The nanobody covered a patch of a bacterial STAS domain-containing protein where a strand, neighboring loops and a helix come together. The strand presented arginines and aliphatic side chains, while the helix mixed hydrophobic residues with several glutamates. Because the structures were modeled, every effect on binding described here is a prediction rather than a measurement.

The target sequence was: MGYPYVLRAGGPLQVSTVHPAQRVIRAPAVLGLPTREEFRHAANELMDEMAEGNGQLVVDLSETREVDSSGLNVLVMIHRHASDRRQAVVLRGVGPQLEYLLVLTKLDDLFAFEPGVPTPPRG

The starting nanobody was: QVQLVESGGGLVQVGGSLRLSCVVSGSVSSIDTMGWYRQAPGKRREMVADINSGGITDYAGSVKGRFTISRDNAKKTSYLQMNNVKPEDTGVYYCRLLTFVIYWGQGTQVTVSS

The predicted pose of the binder on its target:
């Protein structure tokens, strides 16, 4: 038995409604030309697994050190795919450089944001 | 090249148990999430269970309490223990590996019979 989480729903007797589906994908350390196509395809596939009109994709950027203009374009294309499916994209763990670029280019309005979650060191 | 090799599928009686294994071979830098998905004829592939690198698990409601996912990071292997199986568990079970890309296994058939 899962405990349903109800965002801004009515009183506690209204907890039978659908929980949004969620998928999480971790972006590579460098989001740009070498990684962009494979990452975009994986993100789109995760979105396609969720029903239209429902769900969110969390793009976890907590370990991403570098995003260039190609990487920004990938995030825009991911947003477009989600928008076509009436789904949401949440950017998790956006660093100061990427935040600055998103605000500068006025792309920050396309996404929801949440703070990163620290992970144990790898490797 | 990354390859996923599934094993353990087959015929199992209602109420019985079956254990699926998925071994990751090849060079992969980090594995975030290992998972099992299933597809019955005429239906969409659905998530059965996931386990992330920290050991946090998630299950489809229809299998919770009956199925257990685990992983062995040293062997790069995930396991799906299927207990008390039901006819609706019949389908092709796919191993999935998530890094910043997705890798799928070829699938292994599980058939639940009375």
């Amino acid at each position: 038995m899962g405990y349903p989480y109800v965002l801004r729903a009515g009183g506690p007797l209204q907890v039978s409604t659908v929980h949004p589906a969620q998928r999480v994908i971790r972006a590579p350390a460098v989001l740009g030309l070498p990684t962009r196509e494979e990452f975009r395809h994986a993100a789109n596939e995760l979105m396609d697994e969720m029903a239209e009109g429902n769900g969110q994709l969390v793009v976890d950027l907590s370990e991403t050190r570098e995003v260039d203009s190609s990487g920004l374009n990938v995030l825009v294309m991911i947003h477009r795919h989600a928008s076509d499916r009436r789904q949401a994209v949440v950017l998790r763990g956006v660093g100061p450089q990427l935040e600055y670029l998103l605000v500068l280019t006025k792309l920050d309005d396309l996404f929801a944001f949440e703070p990163g979650v620290p992970t144990p060191p790898r490797g | 090249q990354v390859q996923l090799v599934e094993s353990g599928g087959g015929l199992v009686q209602v109420g019985g148990s079956l254990r699926l294994s998925c071994v990751v071979s090849g060079s992969v830098s980090s594995i975030d999430t290992m998972g099992w998905y299933r597809q019955a004829p005429g239906k969409r592939r659905e998530m059965v269970a996931d386990i992330n690198s920290g050991g946090i698990t998630d299950y489809a409601g229809s299998v919770k309490g009956r199925f257990t996912i685990s992983r062995d990071n040293a062997k790069k292997t995930s396991y799906l223990q299927m207990n008390n199986v039901k006819p609706e568990d019949t389908g092709v079970y796919y191993c999935r590996l998530l890094t910043f890309v997705i890798y799928w296994g070829q699938g292994t058939q599980v058939t639940v019979s009375s």

Residues were numbered sequentially along each chain, without an antibody numbering scheme. In the starting model, the binder's CDR3 supplied the nonpolar contacts: Leu98 lay against target Ile25, Phe100 against Pro28, Thr35 and Phe39, Val101 against Glu38, and Ile102 against Ala42, Glu45 and Leu46. Salt bridges joined Asp32 in CDR1 to target Arg26, Arg96 in CDR3 to target Glu49, and framework Arg45 to target Glu45, which also accepted a hydrogen bond from framework Trp104. Each substitution below was made in the binder, and each mutant was compared with the best design so far.

The first mutant combined Ser30→Leu in CDR1 with Arg96→Leu, Thr99→Asp and Phe100→Ile in CDR3, and was predicted to bind more weakly. It could not be placed reliably on the target. Ser30 and Thr99 had only grazed the surface, whereas Arg96 had paired with target Glu49 and Phe100 had covered target Pro28, Thr35 and Phe39. Losing the charge and the ring was a plausible cause, although the four effects could not be separated.

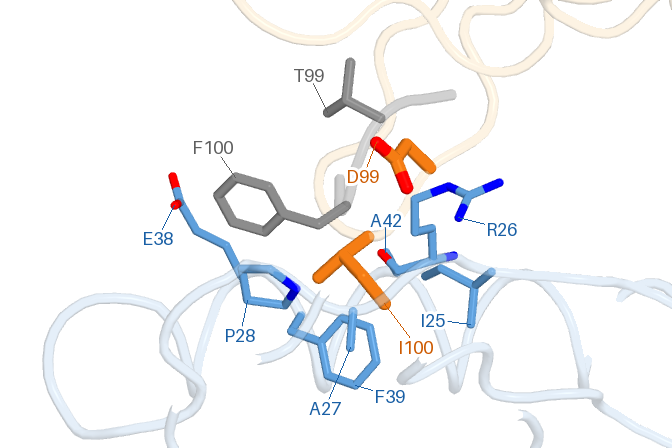
Phe100→Ile and Thr99→Asp overlaid on the earlier pose near target Ile25, Arg26, Pro28 and Phe39, with old side chains in gray, new ones in orange and target residues in blue. Here and below, any dashes link polar atoms that lie close in one sampled model; a bond that most other predictions lack is treated as absent in the text.

Ile102→Thr, in CDR3, was expected to reduce affinity. Isoleucine had rested on Ala42, Glu45 and Leu46 of the target helix, and the mutant gave no dependable pose. Threonine keeps the branched shape with less nonpolar surface, so it may have given up packing without gaining a compensating interaction.

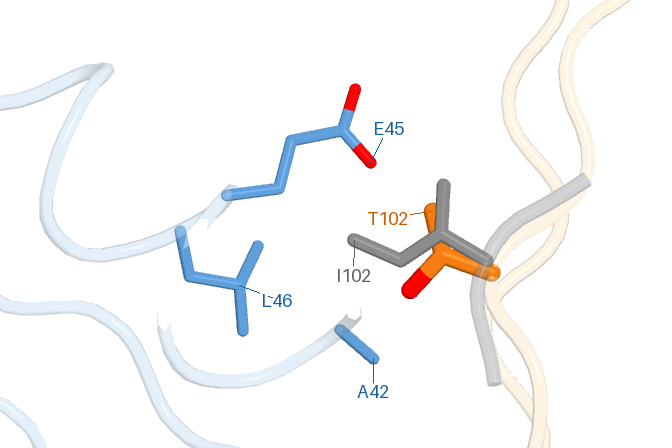
Ile102→Thr overlaid on the earlier pose beside target Ala42, Glu45 and Leu46.

With Ile102→Phe, predicted affinity also fell, and the binding mode was again uncertain. Greater hydrophobicity was therefore not enough at this position, perhaps because a rigid ring did not fit where isoleucine had met the target helix.

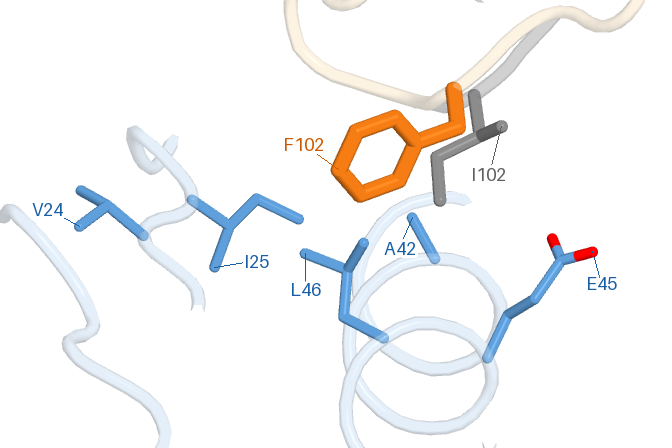
Ile102→Phe overlaid on the earlier pose near target Ile25, Ala42, Glu45 and Leu46.

The CDR3 substitution Val101→Met was expected to enhance affinity, and this mutant became the best design so far. Both side chains leaned on target Glu38. With no new partner involved, the longer, flexible methionine may simply have lain more snugly along the aliphatic part of the glutamate.

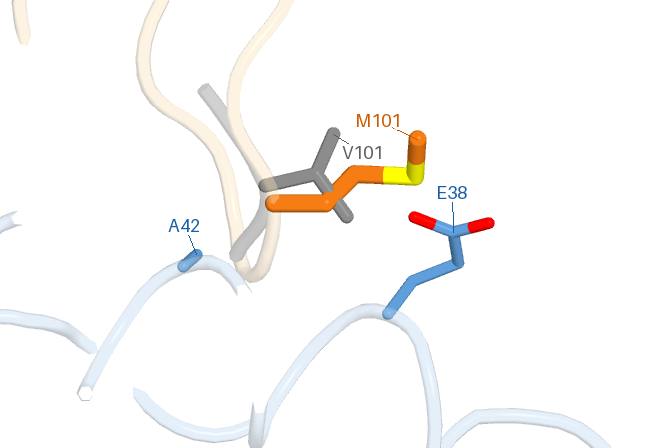
Val101→Met beside target Glu38 and Ala42.

The Phe100→Met mutant was predicted to bind much more weakly. The phenyl ring had sat against target Pro28, Thr35 and Phe39, and without it no convincing pose emerged. Methionine is also hydrophobic, but lacks the flat face that generally packs well against proline and aromatic rings.

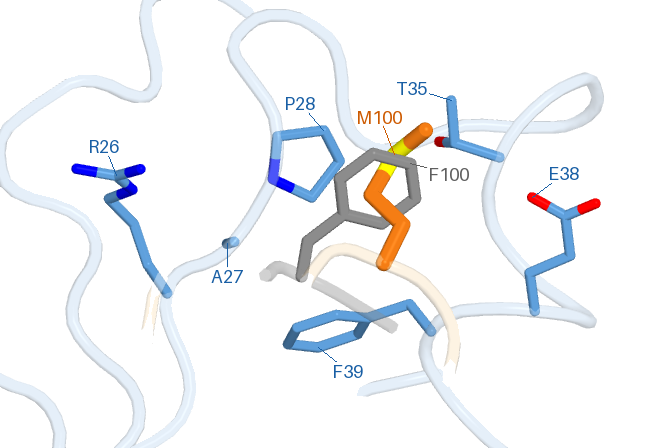
Phe100→Met near target Pro28, Thr35 and Phe39.

Predicted affinity rose sharply with Ile31→Leu in CDR1, and the substitution was carried forward. Neither residue touched the target consistently, although framework Tyr37 now packed against target Glu49. A subtle adjustment of the loop or of the binder's seating was conceivable, but the contacts did not explain so large a gain.

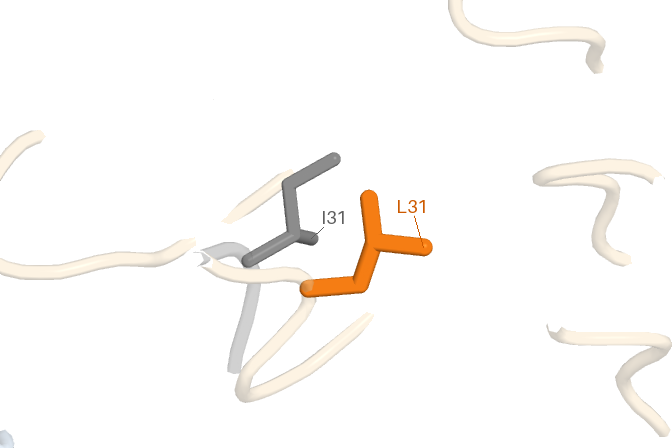
Ile31→Leu, with no target residue close enough to be drawn.

A mutant carrying Ser29→Pro in CDR1, Ser53→Val in CDR2, and Phe100→Tyr and Ile102→Ser in CDR3 was superior by the score and became the best design so far. Tyr100 kept the ring's contacts with target Pro28, Thr35 and Phe39 and also reached Ala27. Ser102 exchanged packing on target Ala42 and Glu45 for a hydrogen bond to Glu45, a natural partner for a hydroxyl. Position 29 remained out of steady contact, and position 53 lost its glancing approach to target Arg26, Pro120 and Pro121. No single substitution could be credited, and all four were retained.

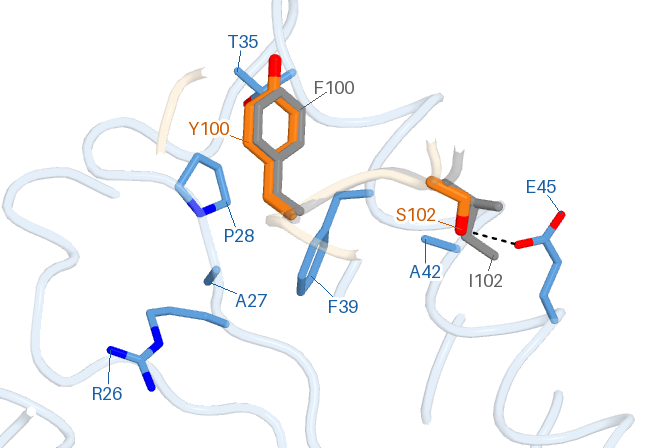
Phe100→Tyr and Ile102→Ser among target Ala27, Pro28, Thr35, Phe39, Ala42 and Glu45.

Together, Val53→Ser, Thr99→Ser, Tyr100→Trp and Met101→Val were expected to reduce affinity. Ser53 brushed target Arg26, and Ser99 skimmed target Ile25 and Arg26 as threonine had. Trp100 added target Glu38 to the tyrosine's partners, while Val101 still touched that glutamate. The contacts showed no obvious loss, but the return to valine undid an earlier predicted gain and may have contributed.

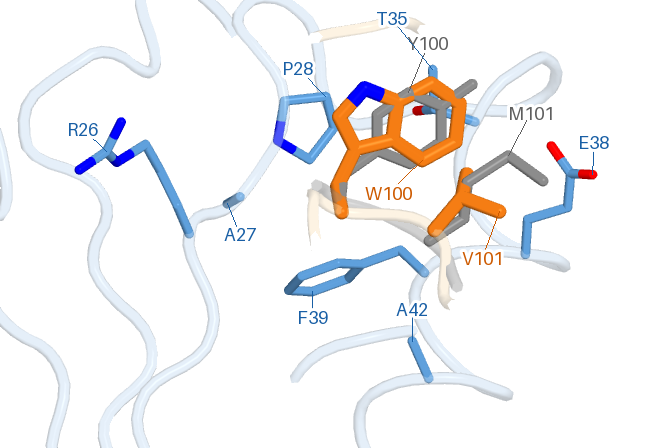
Tyr100→Trp and Met101→Val near target Pro28, Thr35, Glu38 and Phe39.

Asn52→Asp, in CDR2, caused a steep fall in predicted affinity. Neither side chain made a lasting contact with the target, so the interface offered no direct explanation. The new negative charge might have disturbed the binder's own loops.

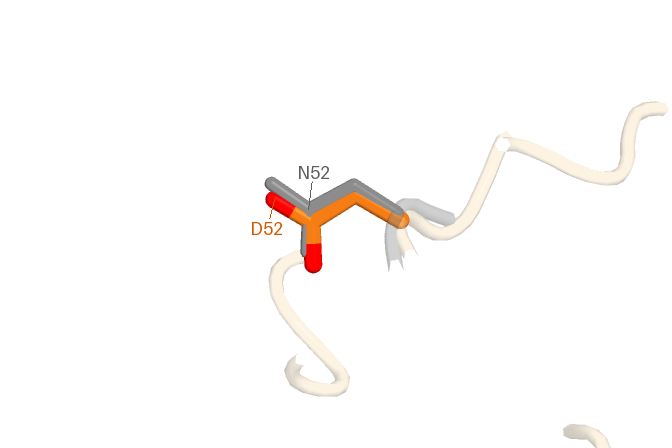
Asn52→Asp, with no target residue within drawing range.

Thr57→Gln, also in CDR2, left predicted affinity essentially unchanged and was not retained. Both residues stayed clear of the target, consistent with a position that could trade one neutral polar side chain for another.

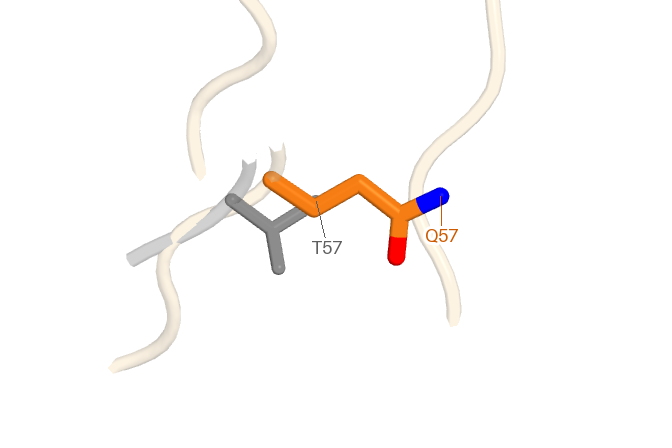
Thr57→Gln, with no target residue near enough to appear.

Tested alone, Tyr100→Trp was about level with the best design so far by the score, and tyrosine was kept. The indole preserved the packing on target Ala27, Pro28, Thr35 and Phe39 and extended to Glu38. The site thus appeared to accept a larger ring without rewarding it, which suggested that the earlier tryptophan mutant had suffered from its accompanying substitutions.

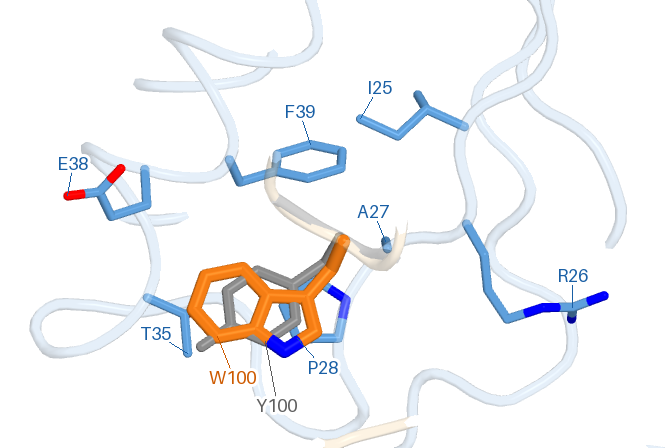
Tyr100→Trp against target Ala27, Pro28, Thr35, Glu38 and Phe39.

When Tyr100→Trp was joined by Asp32→Phe, Val53→Ile and Gly54→Val, the mutant was predicted to bind far more weakly. No trustworthy pose was obtained. Since tryptophan alone had been tolerated, suspicion fell on the other substitutions. Phe32 could not replace the salt bridge to target Arg26, and although positions 53 and 54 had lain away from the target, replacing a glycine could have strained CDR2.

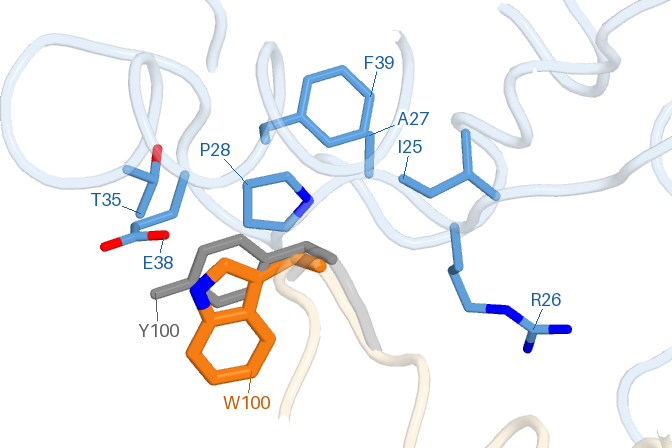
Tyr100→Trp overlaid on the earlier pose near target Pro28, Thr35, Glu38 and Phe39.

The CDR2 mutant Asp58→Pro was inferior by the score. In the best design so far, Asp58 formed a salt bridge with Arg23 on the target strand, whereas proline made no steady contact. The lost charge pair was the simplest explanation, though proline may also have distorted the backbone.

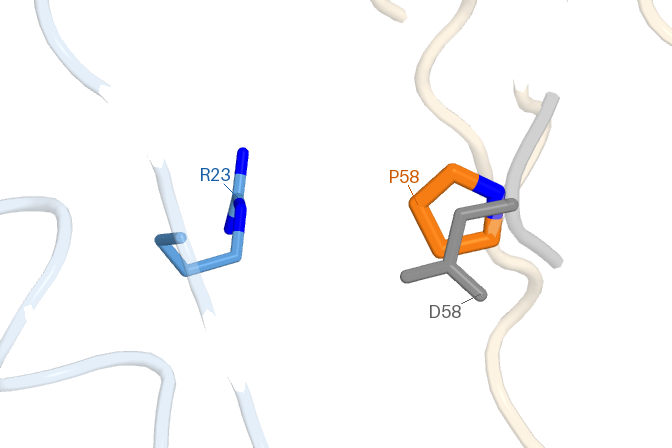
Asp58→Pro beside target Arg23.

Ser102→Asn was expected to reduce affinity greatly. Asparagine still hydrogen-bonded to target Glu45 and even added packing on Ala42, so the contacts alone did not account for the decline. Taken with the threonine and phenylalanine results, it suggested a position sensitive to exact shape, where neither polarity nor hydrophobicity guaranteed a fit.

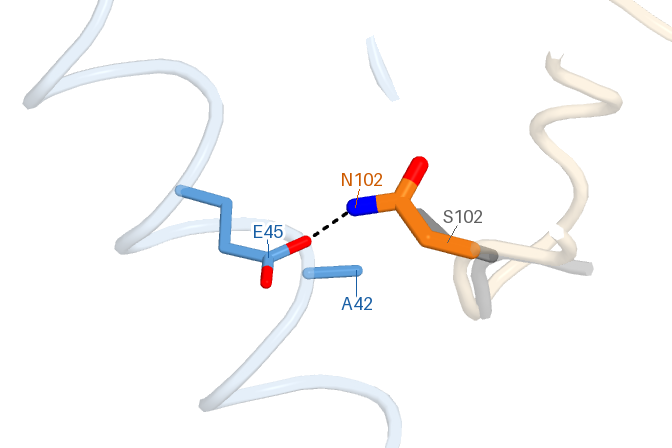
Ser102→Asn beside target Ala42 and Glu45.

The combination of Ser30→Gly, Asp32→Asn, Thr99→Ile and Tyr100→Ser was markedly inferior by the score. The model no longer settled on a reliable pose. Positions 30 and 99 had contributed little or no contact, but Asn32 lacked the charge that had paired with target Arg26, and Ser100 was too small to span target Ala27, Pro28, Thr35 and Phe39. Either loss could have been important.

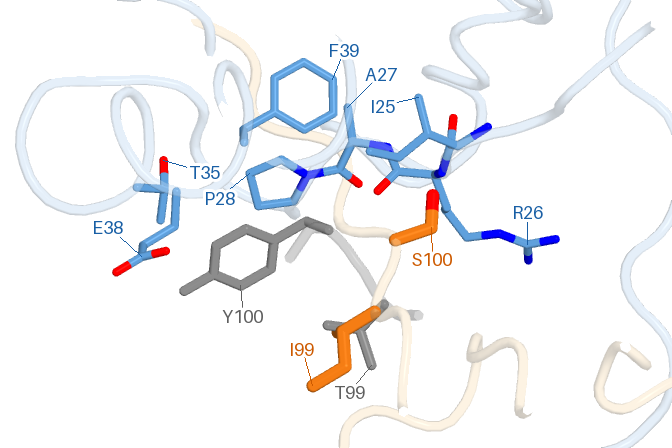
Tyr100→Ser and Thr99→Ile overlaid on the earlier pose near target Ile25, Arg26, Pro28 and Phe39.

Predicted affinity dropped substantially for the mutant bearing Ser30→Ala, Asp32→Val, Gly54→Asp and Leu98→Ile. Val32 merely packed against target Arg26 where aspartate had formed a salt bridge, and Ile98 kept target Leu46 but lost Ile25. Ala30 grazed Arg26, and position 54 remained out of contact. The binder also shifted, so that its Asp50 paired with target Arg23 while its Arg96 came close to that same positive charge. The new salt bridge apparently did not offset the lost interactions and the likely repulsion.

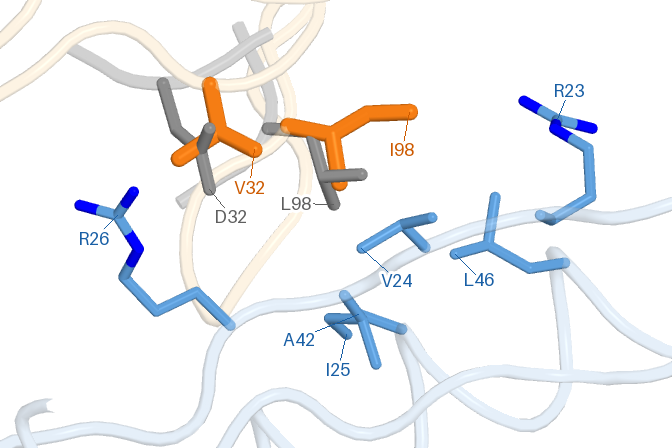
Leu98→Ile and Asp32→Val near target Arg23, Ile25, Arg26 and Leu46.

Arg96→Lys made no appreciable difference to predicted affinity, and arginine was retained. Lysine maintained the salt bridge to target Glu49, suggesting that a positive charge on a long side chain mattered more than the guanidinium group itself.

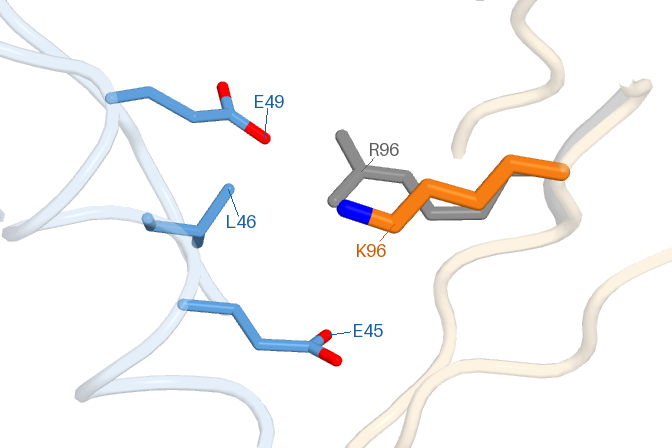
Arg96→Lys near target Glu45, Leu46 and Glu49.

With Met101→His, the nanobody was predicted to bind more weakly. Histidine still lay against target Glu38, and the binder's Tyr100 now touched that residue too. As valine, methionine and histidine all reached the same partner, the advantage of methionine probably came from how a flexible nonpolar chain fitted against it.

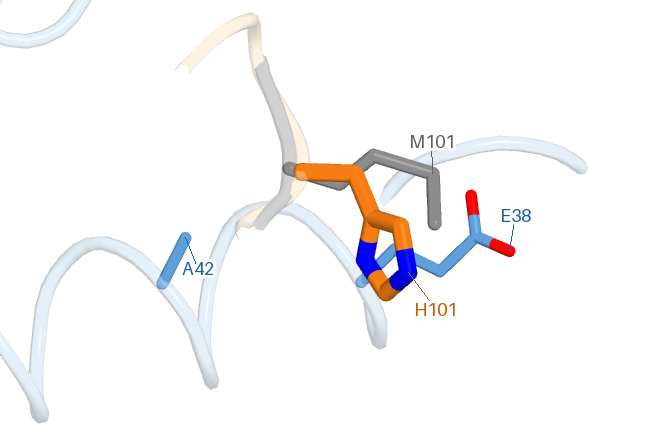
Met101→His beside target Glu38 and Ala42.

Leu98→Phe was expected to reduce affinity severely. Leucine had bridged Ile25 on the target strand and Leu46 on the target helix, whereas the mutant had no well-defined pose. The space between these aliphatic residues was probably too confined for a phenyl ring.

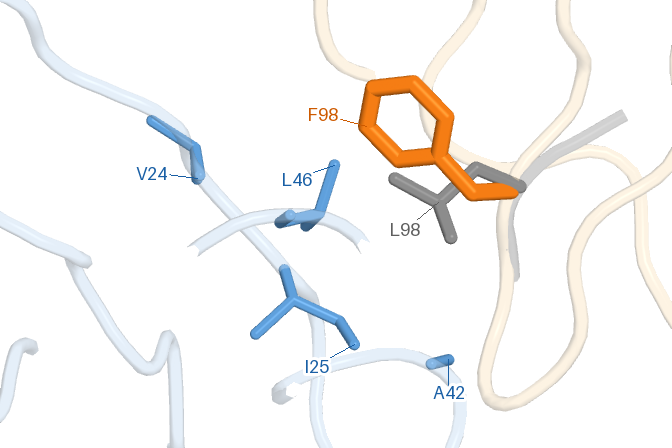
Leu98→Phe near target Val24, Ile25, Ala42 and Leu46.

The best design overall was the mutant that had introduced Tyr100 and Ser102. It differed from the start by Ser29→Pro, Ile31→Leu, Ser53→Val, Phe100→Tyr, Val101→Met and Ile102→Ser, had a confidently modeled interface, and was predicted to bind far more tightly than the starting nanobody.

Its sequence was: QVQLVESGGGLVQVGGSLRLSCVVSGSVPSLDTMGWYRQAPGKRREMVADINVGGITDYAGSVKGRFTISRDNAKKTSYLQMNNVKPEDTGVYYCRLLTYMSYWGQGTQVTVSS

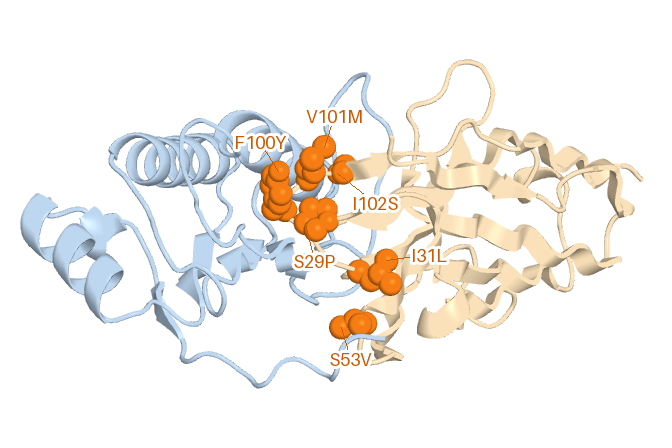
The final complex, with the target in pale blue, the binder in pale orange and the side chains that differ from the start as orange spheres.

Overall, the predictions favored a closely fitted CDR3 surrounded by complementary charges. Binder position 100 called for an aromatic ring against target Pro28, Thr35 and Phe39, with tyrosine and tryptophan about equal. Leucine suited position 98, between target Ile25 and Leu46, and methionine was the best residue tried at 101, against target Glu38. At 102, serine hydrogen-bonded to target Glu45 in the best design, although its contribution was never isolated. The favored charges were aspartate at 58 facing target Arg23, arginine or lysine at 96 facing target Glu49, and aspartate at 32 facing target Arg26, the last supported only by mutants with several substitutions. Framework Tyr37 also packed against and hydrogen-bonded to target Glu49.

The predictions argued against breaking those salt bridges, removing the ring at 100, and placing phenylalanine at 98, histidine at 101, or threonine, phenylalanine or asparagine at 102. Binder residues outside the contact surface mattered as well, since the models strongly preferred leucine to isoleucine at 31 and asparagine to aspartate at 52.